User: Here are the target, a bacterial TipAS antibiotic-recognition domain-containing protein, and a starting nanobody.

Target: MNEEILNKGYSASLEFGENFHKPIIDIVAELYPYIPDDEKNSIADYIGQTRDAIENFFYDKYDYKNEKANKELQHQGKQWIEKKYCWMNSENINRAAVQGMYYAWHS

Nanobody: EVQLVESGGGLVQPGRSLTLSCAASGFIRSIRIYGWYRQAPGKQRELVAAIFASLTYYADSVKGRFTISRDNAKNSIYLQMNSLRPEDTALYYCAALNYRAGVLYWGQGTQVTVSS

Modelled complex:
């Protein structure tokens, strides 16, 4: 899969504004209307799986009673994301970790 | 599975206020966004407001008049509707949203009628 498309689609899927209530497939279709439908579906599924994996990583490891562990968790999460999703740029890695900590705290 | 139960609808005069409530029960990890939608007679269902933690979104038609909020202790979502207009007349739905699929769960709806 094209890394530019993955990063742009992933970034758009994290936006709270108009995109937060749209399925990822609709976001991908708006960004890249001319790529084949099979490719749109594969990209959207992969972006969705990526969000699930990252958000679950933070949700499973967040410890509300341990501030020091949580500070380390965000850093450890960024490293884990970088190794697992080598296509992901630094801006998306940072956003994914910050939002993942936020979702885990508010779960 | 998530269950959503709305209350607070009714008949009100223009310019008055009304508060809708949505009691949410159950849990799914992928649901963090709650919203209020409405469907007026002869129109498509539309998003009115959404809340995700402390972040909020409002349709242009209700900005400055409606406020969405959440009480985590009660697991309840509220829509404060001020300065009501006849065009706010609609069936209002509480919704739970997932970023992959959109709205996963709907409430049954509560009717709001704004009329003299």
């Amino acid at each position: 899969m094209n890394e530019e498309i993955l990063n742009k689609g992933y970034s758009a899927s994290l936006e709270f504004g108009e995109n937060f209530h749209k399925p990822i497939i609709d976001i991908v279709a708006e960004l890249y209307p001319y790529i084949p439908d099979d490719e749109k579906n594969s990209i959207a599924d992969y972006i969705g799986q990526t969000r699930d994996a990252i958000e679950n990583f933070f949700y499973d490891k967040y410890d509300y009673k341990n501030e020091k562990a949580n500070k380390e968790l965000q850093h450890q999460g960024k490293q884990w994301i970088e190794k697992k999703y080598c296509w992901m740029n630094s801006e998306n890695i940072n956003r994914a970790a910050v939002q993942g900590m936020y979702y885990a705290w508010h779960s | 599975e998530v269950q959503l139960v709305e209350s607070g609808g009714g008949l009100v005069q223009p310019g008055r206020s009304l508060t809708l409530s949505c009691a949410a029960s159950g849990f799914i990890r992928s649901i963090r966004i709650y919203g209020w939608y409405r469907q007026a007679p002869g129109k498509q269902r539309e998003l009115v407001a959404a809340i995700f933690a402390s972040l909020t979104y409002y349709a242009d038609s209700v900005k400055g008049r409606f406020t969405i909020s959440r009480d985590n202790a009660k697991n309840s979502i509220y829509l404060q509707m001020n300065s009501l207009r006849p065009e706010d007349t609609a069936l209002y739905y509480c919704a739970a949203l997932n970023y992959r699929a959109g709205v996963l769960y709907w409430g049954q709806g509560t009717q709001v009628t704004v009329s003299s």

How does this design sit?

Model: It has no reliably predicted position on the target. All structures and binding effects here come from computation, with nothing measured in an assay. Numbering runs sequentially along each chain, without an antibody scheme.

User: What does the candidate R29S/Y57D/A101L do, with a substitution in each CDR?

Model: It is predicted to bind worse than the start, which remains the current lead. Neither design docks convincingly, so contacts cannot explain the difference.

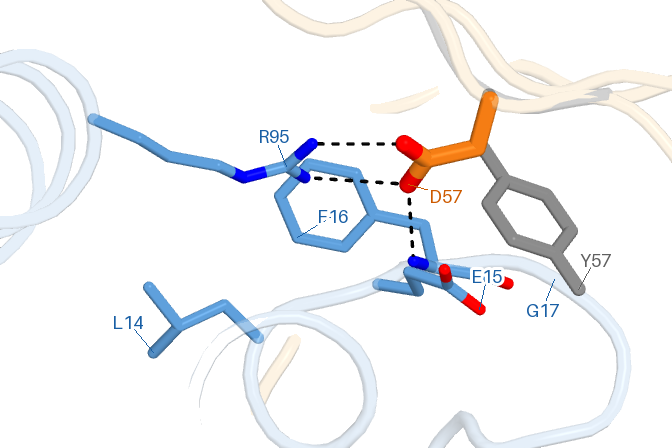
Y57D near target F16 and R95, with the old binder overlaid on the new pose (old side chain gray, new orange, target residues blue). These views use one predicted model apiece and draw its polar contacts as dashes; the text follows the consensus of the predictions, so the two can differ.

User: And S54G/R100A, in CDR2 and CDR3?

Model: Predicted affinity increases greatly, making this the current lead. A defined pose appears, in which the binder's A100 forms backbone-to-backbone hydrogen bonds with target I24 and I25, while G54 grazes target Y102 and H106. Alanine may let CDR3 approach more closely than arginine allows, though neither substitution is tested alone.

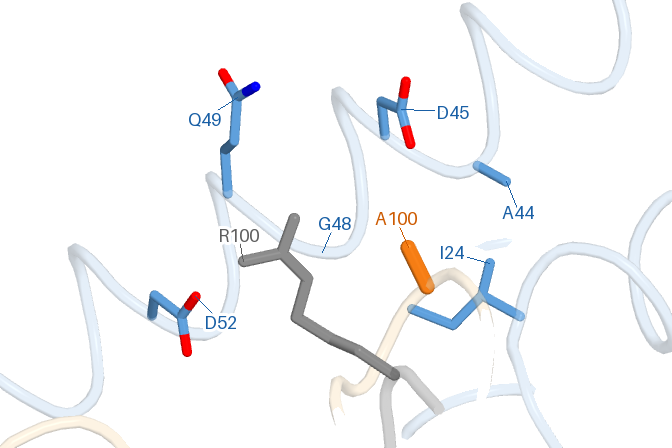
R100A beside target I24, A44, D45 and G48.

User: What about A53G/L55I in CDR2?

Model: The pair is expected to reduce affinity. Glycine gives up A53's light contact with target Y103 and H106. I55 keeps leucine's packing against target F16 and F20 and adds Y102. Elsewhere, binder R32 loses its salt bridge to target D52, and binder I33 leaves target F20, suggesting that the disturbance spreads to CDR1.

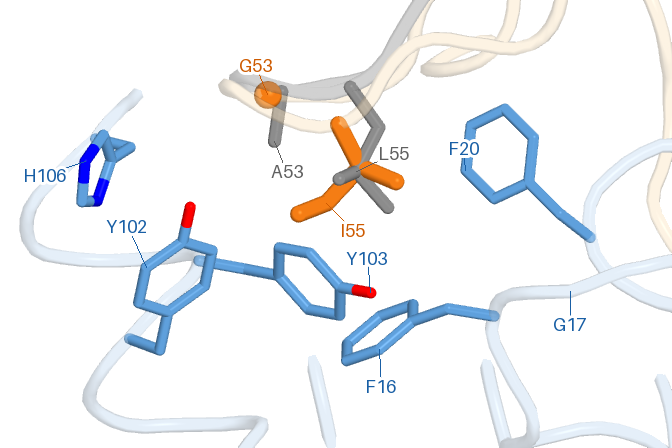
A53G/L55I with target F16, F20, Y102, Y103 and H106.

User: How does Y57D/Y99F/A100R fare?

Model: It is predicted to bind far worse, with no dependable pose. In the current lead, binder Y57 rests against target loop residues E18, F20 and H21. Y99, in CDR3, lies against target I24, R51, D52 and E55 and hydrogen-bonds to E55. Phenylalanine lacks the hydroxyl for that bond, aspartate removes a ring, and arginine restores bulk at 100. Any of these could contribute.

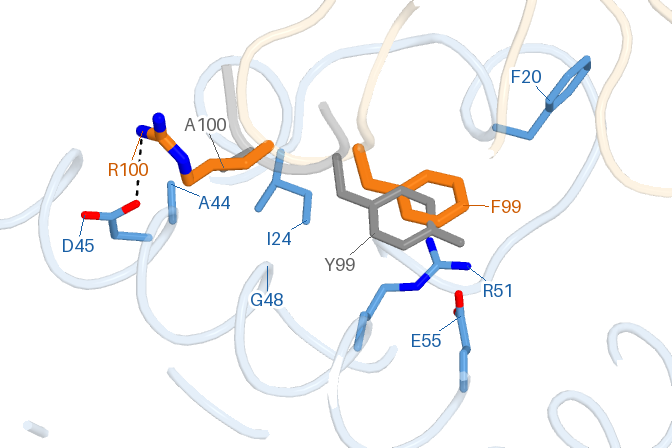
Y99F/A100R among target I24, D45, R51 and E55.

User: What happens with I51M/T56I in CDR2?

Model: Predicted affinity decreases. Both positions only brush target F20, before and after. Binder R32 stops packing against target E55, but the local contacts offer no clear explanation.

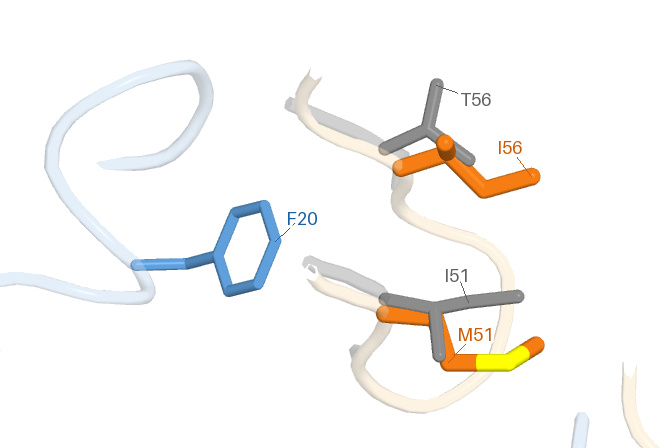
I51M/T56I near target F20.

User: And Y57L/Y99K?

Model: This candidate is predicted to weaken binding sharply and cannot be placed reliably. Y57's ring lay along the target loop around F20, and Y99's against target I24 and the helix bearing E55. Leucine and lysine probably cannot reproduce those broad surfaces, although their separate effects are unknown.

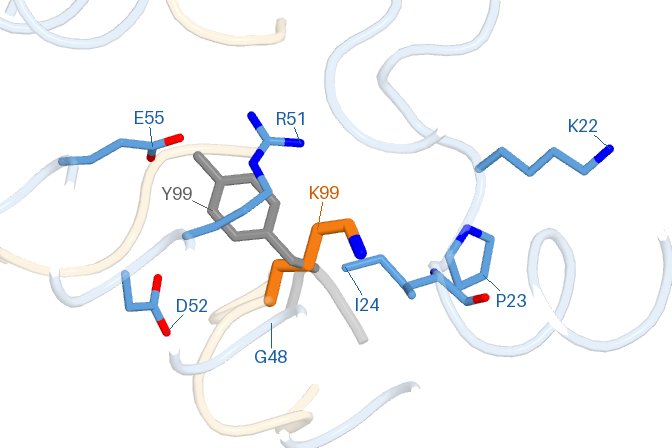
Y99K, overlaid on the earlier design's pose, near target I24, R51, D52 and E55.

User: What of S30G/Y57N/A100R?

Model: A large drop in affinity is predicted, and the pose becomes uncertain. S30, in CDR1, has no persistent target contact to lose. Suspicion therefore falls more on removing Y57's ring, or on placing arginine where the binder's backbone meets target I24 and I25.

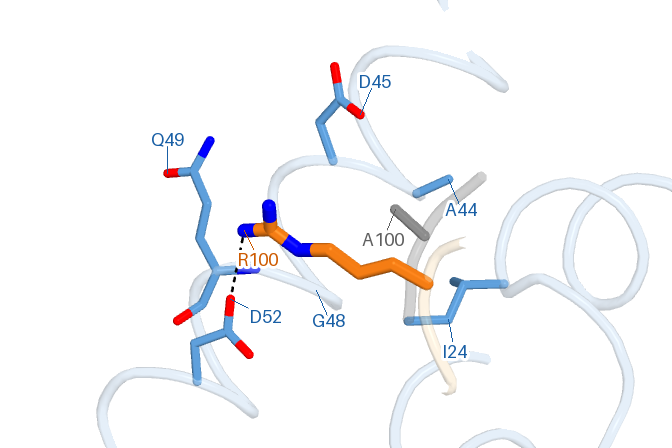
A100R beside target I24, A44, D45 and D52.

User: How about R29K/A100Y?

Model: It is expected to reduce affinity greatly, again leaving no clear pose. Binder R29, in CDR1, forms a salt bridge with target D60 in the current lead, and lysine at least keeps the charge. Tyrosine at 100 is the more drastic change and, like arginine, may be too large for the backbone pairing.

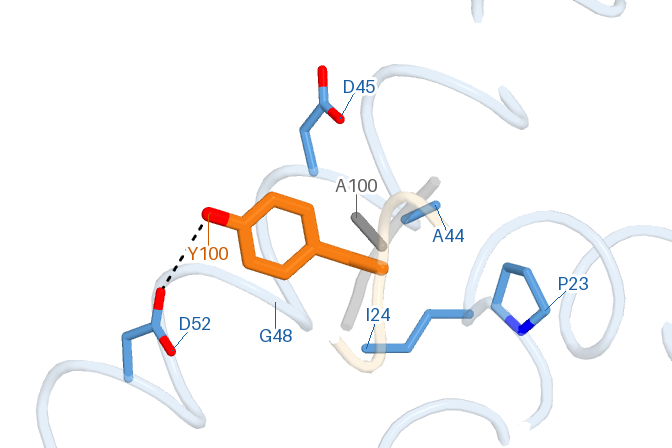
A100Y near target P23, I24, A44 and G48.

User: What does R32Q/Y99L/A101G do?

Model: It is predicted to bind much worse, and its placement is unresolved. In the current lead, binder R32 forms salt bridges with target D52 and E55 and a hydrogen bond with N56. Glutamine removes the charge facing that acidic patch, while leucine removes Y99's ring and hydroxyl. A101 only skims target P23 and I25, but glycine might loosen CDR3.

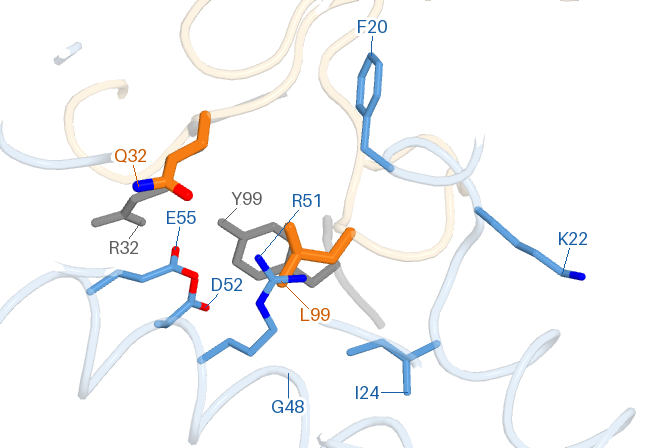
R32Q/Y99L, overlaid on the earlier design's pose, with target I24, R51, D52 and E55.

User: And F52K/L55Q/A101Y, across CDR2 and CDR3?

Model: This is predicted to strengthen binding greatly and becomes the current lead. K52 retains phenylalanine's packing against target F20 and Y103 and adds a salt bridge to E55, despite the target's positive R51 nearby. Q55 gives up target F16, keeps F20, and hydrogen-bonds to Y103 and the G17 backbone.

Where alanine made only glancing contact, binder Y101 packs against target I25 and D45 and hydrogen-bonds to D45 and the N41 backbone. Combining packing with polar bonds plausibly helps, but no single substitution can be credited.

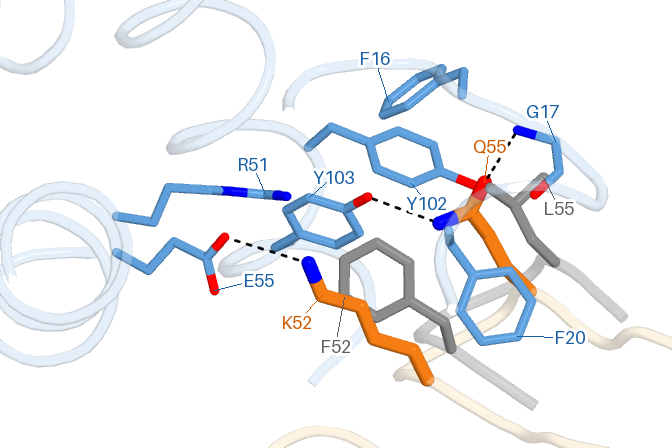
F52K/L55Q with target F16, G17, F20, E55 and Y103.

User: What follows from K52R/Q55L?

Model: Predicted affinity increases, so this is now the current lead. R52 keeps lysine's packing and its salt bridge to target E55. L55 trades glutamine's hydrogen bonds for renewed contact with target F16, alongside F20. Binder I33 and A50 also settle against target H21. Leucine may suit the aromatic patch, or arginine's flat tip may fit better, but the effects are not separated.

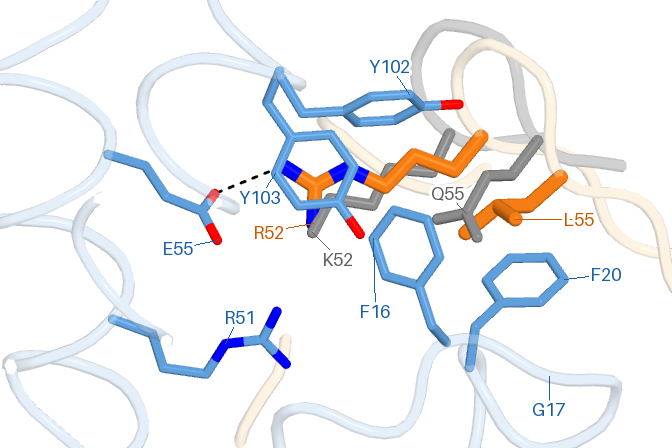
K52R/Q55L with target F16, F20, R51, E55 and Y103.

User: How does Y57D/Y99R compare?

Model: It is predicted to bind worse, despite new contacts. D57 keeps target E18 and H21, adds F20 and hydrogen-bonds to H21. R99 keeps its backbone pairing with target I24 and bonds to the backbone of S13, N19, F20 and K22. However, it abandons tyrosine's packing on the target helix and the bond to E55, and brings positive charge near R51. Binder R32 and framework L47 also lose packing. The added hydrogen bonds apparently do not repay these costs.

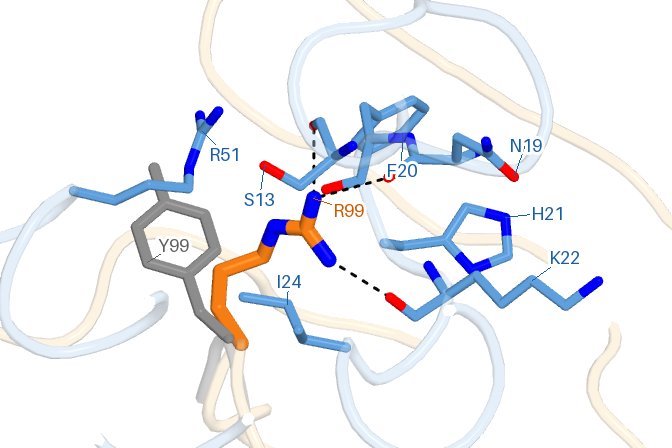
Y99R among target S13, N19, F20, K22, I24 and R51.

User: And Y57D/Y101L?

Model: Predicted affinity falls steeply. D57 touches target F20 instead of E18 and H21. L101 still meets target I25 but loses D45 and N41, as it is shorter than tyrosine and has no hydroxyl. Packing also disappears between binder A53 and target H106, and between binder Y99 and target I24. Both substitutions may share the blame.

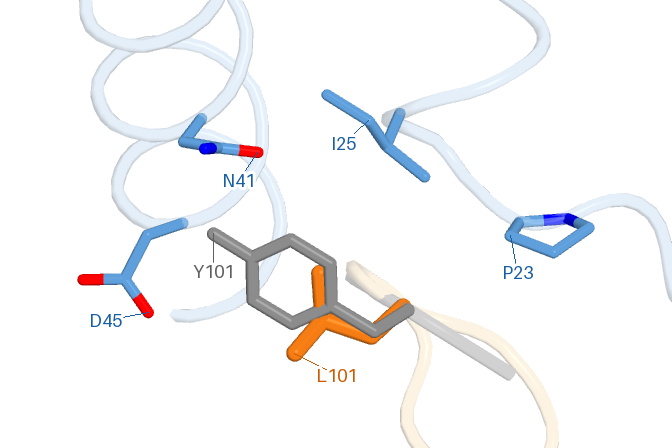
Y101L beside target P23, I25, N41 and D45.

User: What about A50R/R52G/Y101P?

Model: It is expected to reduce affinity severely, and no trustworthy pose remains. Arginine may crowd target H21, where CDR2's small A50 sat. Glycine removes R52's packing and salt bridge. Proline cannot replace Y101's bonds to target N41 and D45, and it constrains the CDR3 backbone.

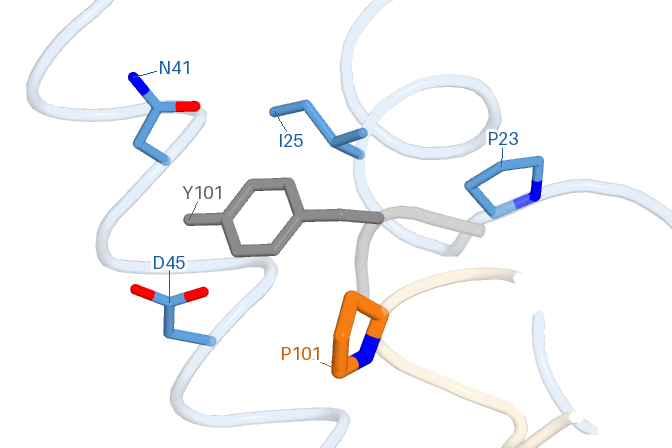
Y101P beside target P23, I25, N41 and D45.

User: What does I51Y/R52Y change?

Model: It is predicted to weaken binding. Position 51 still only brushes target F20. Y52 preserves packing against target F20 and Y103, but offers E55 a hydrogen bond in place of a salt bridge. Binder R32 also loses its bridge to target D52 and its packing on E55, and binder A53 slips off target H106. Poorer charge pairing is a plausible cause.

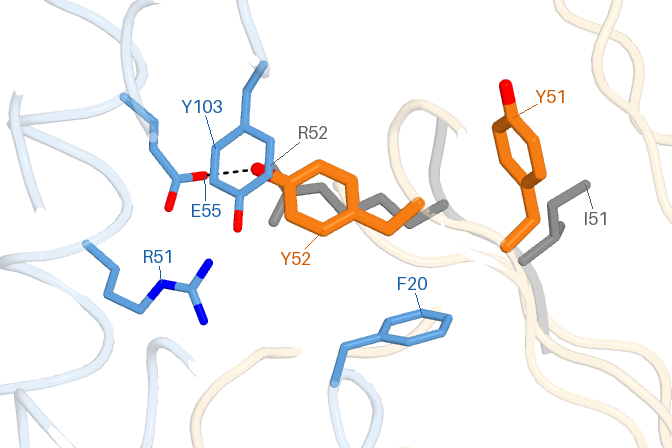
I51Y/R52Y with target F20, R51, E55 and Y103.

User: And I33L/I51L, in CDR1 and CDR2?

Model: This candidate is predicted to bind worse. L33 keeps target H21 and adds F20, while L51 stays marginal. Packing is lost between binder R32 and target E55, and between binder Y99 and target D52. The altered branching may shift neighbouring side chains away from the acidic helix.

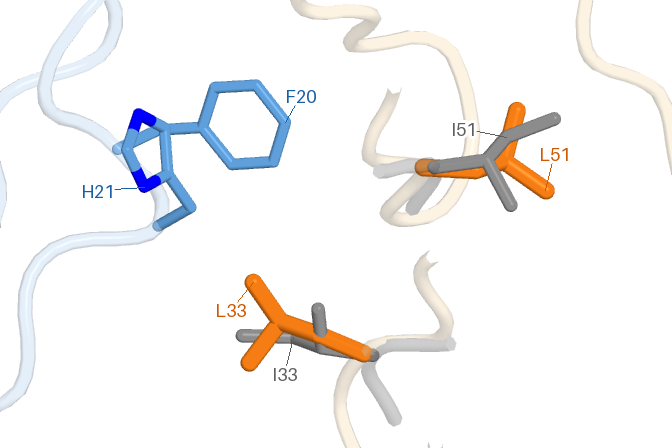
I33L/I51L near target F20 and H21.

User: How does R52F/A53L fare?

Model: Predicted affinity decreases greatly. F52 still lies against target F20 and Y103 but cannot form the salt bridge to E55. L53 keeps target Y103 and loses H106, while binder I33 and A50 both leave target H21. Lost charge and added bulk could each be responsible.

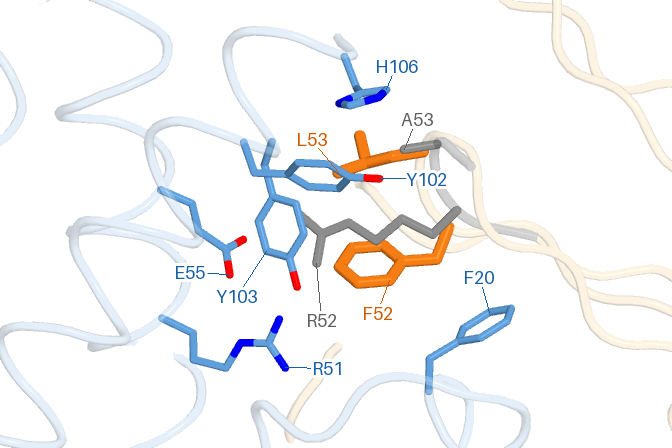
R52F/A53L with target F20, E55, Y103 and H106.

User: Which design ranks highest overall?

Model: The lead reached with K52R/Q55L, which differs from the start by F52R/S54G/R100A/A101Y. It is predicted to bind far better than the start, with a confidently modelled interface.

Sequence: EVQLVESGGGLVQPGRSLTLSCAASGFIRSIRIYGWYRQAPGKQRELVAAIRAGLTYYADSVKGRFTISRDNAKNSIYLQMNSLRPEDTALYYCAALNYAYGVLYWGQGTQVTVSS

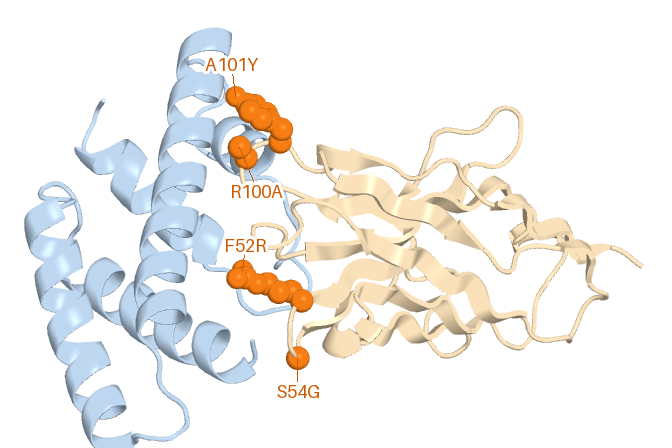
The whole final complex, with the target pale blue, the binder pale orange and side chains that differ from the start as orange spheres.

User: What does this target want from a binder?

Model: In CDR3, the predictions favor a small residue between tyrosines. Y99 spans target I24 and the helix around E55, A100 pairs its backbone with target I24 and I25, and Y101 reaches target N41 and D45.

They also favor positive charge at binder positions 32 and 52, facing the target's acidic D52 and E55, with a side chain at 52 long enough to pack against target F20 and Y103. The target loop from F16 to H21 suits hydrophobic or aromatic partners, supplied by binder I33, L47, A50, L55 and Y57, although glutamine at 55 appears tolerable. Binder A53 fits against target Y103 and H106.

The predictions argue against bulk at binder positions 100, 50 and 53, replacing the tyrosines at 57, 99 and 101, and removing the charge at 32 or 52. Every candidate combines substitutions, so these preferences for individual positions remain inferences.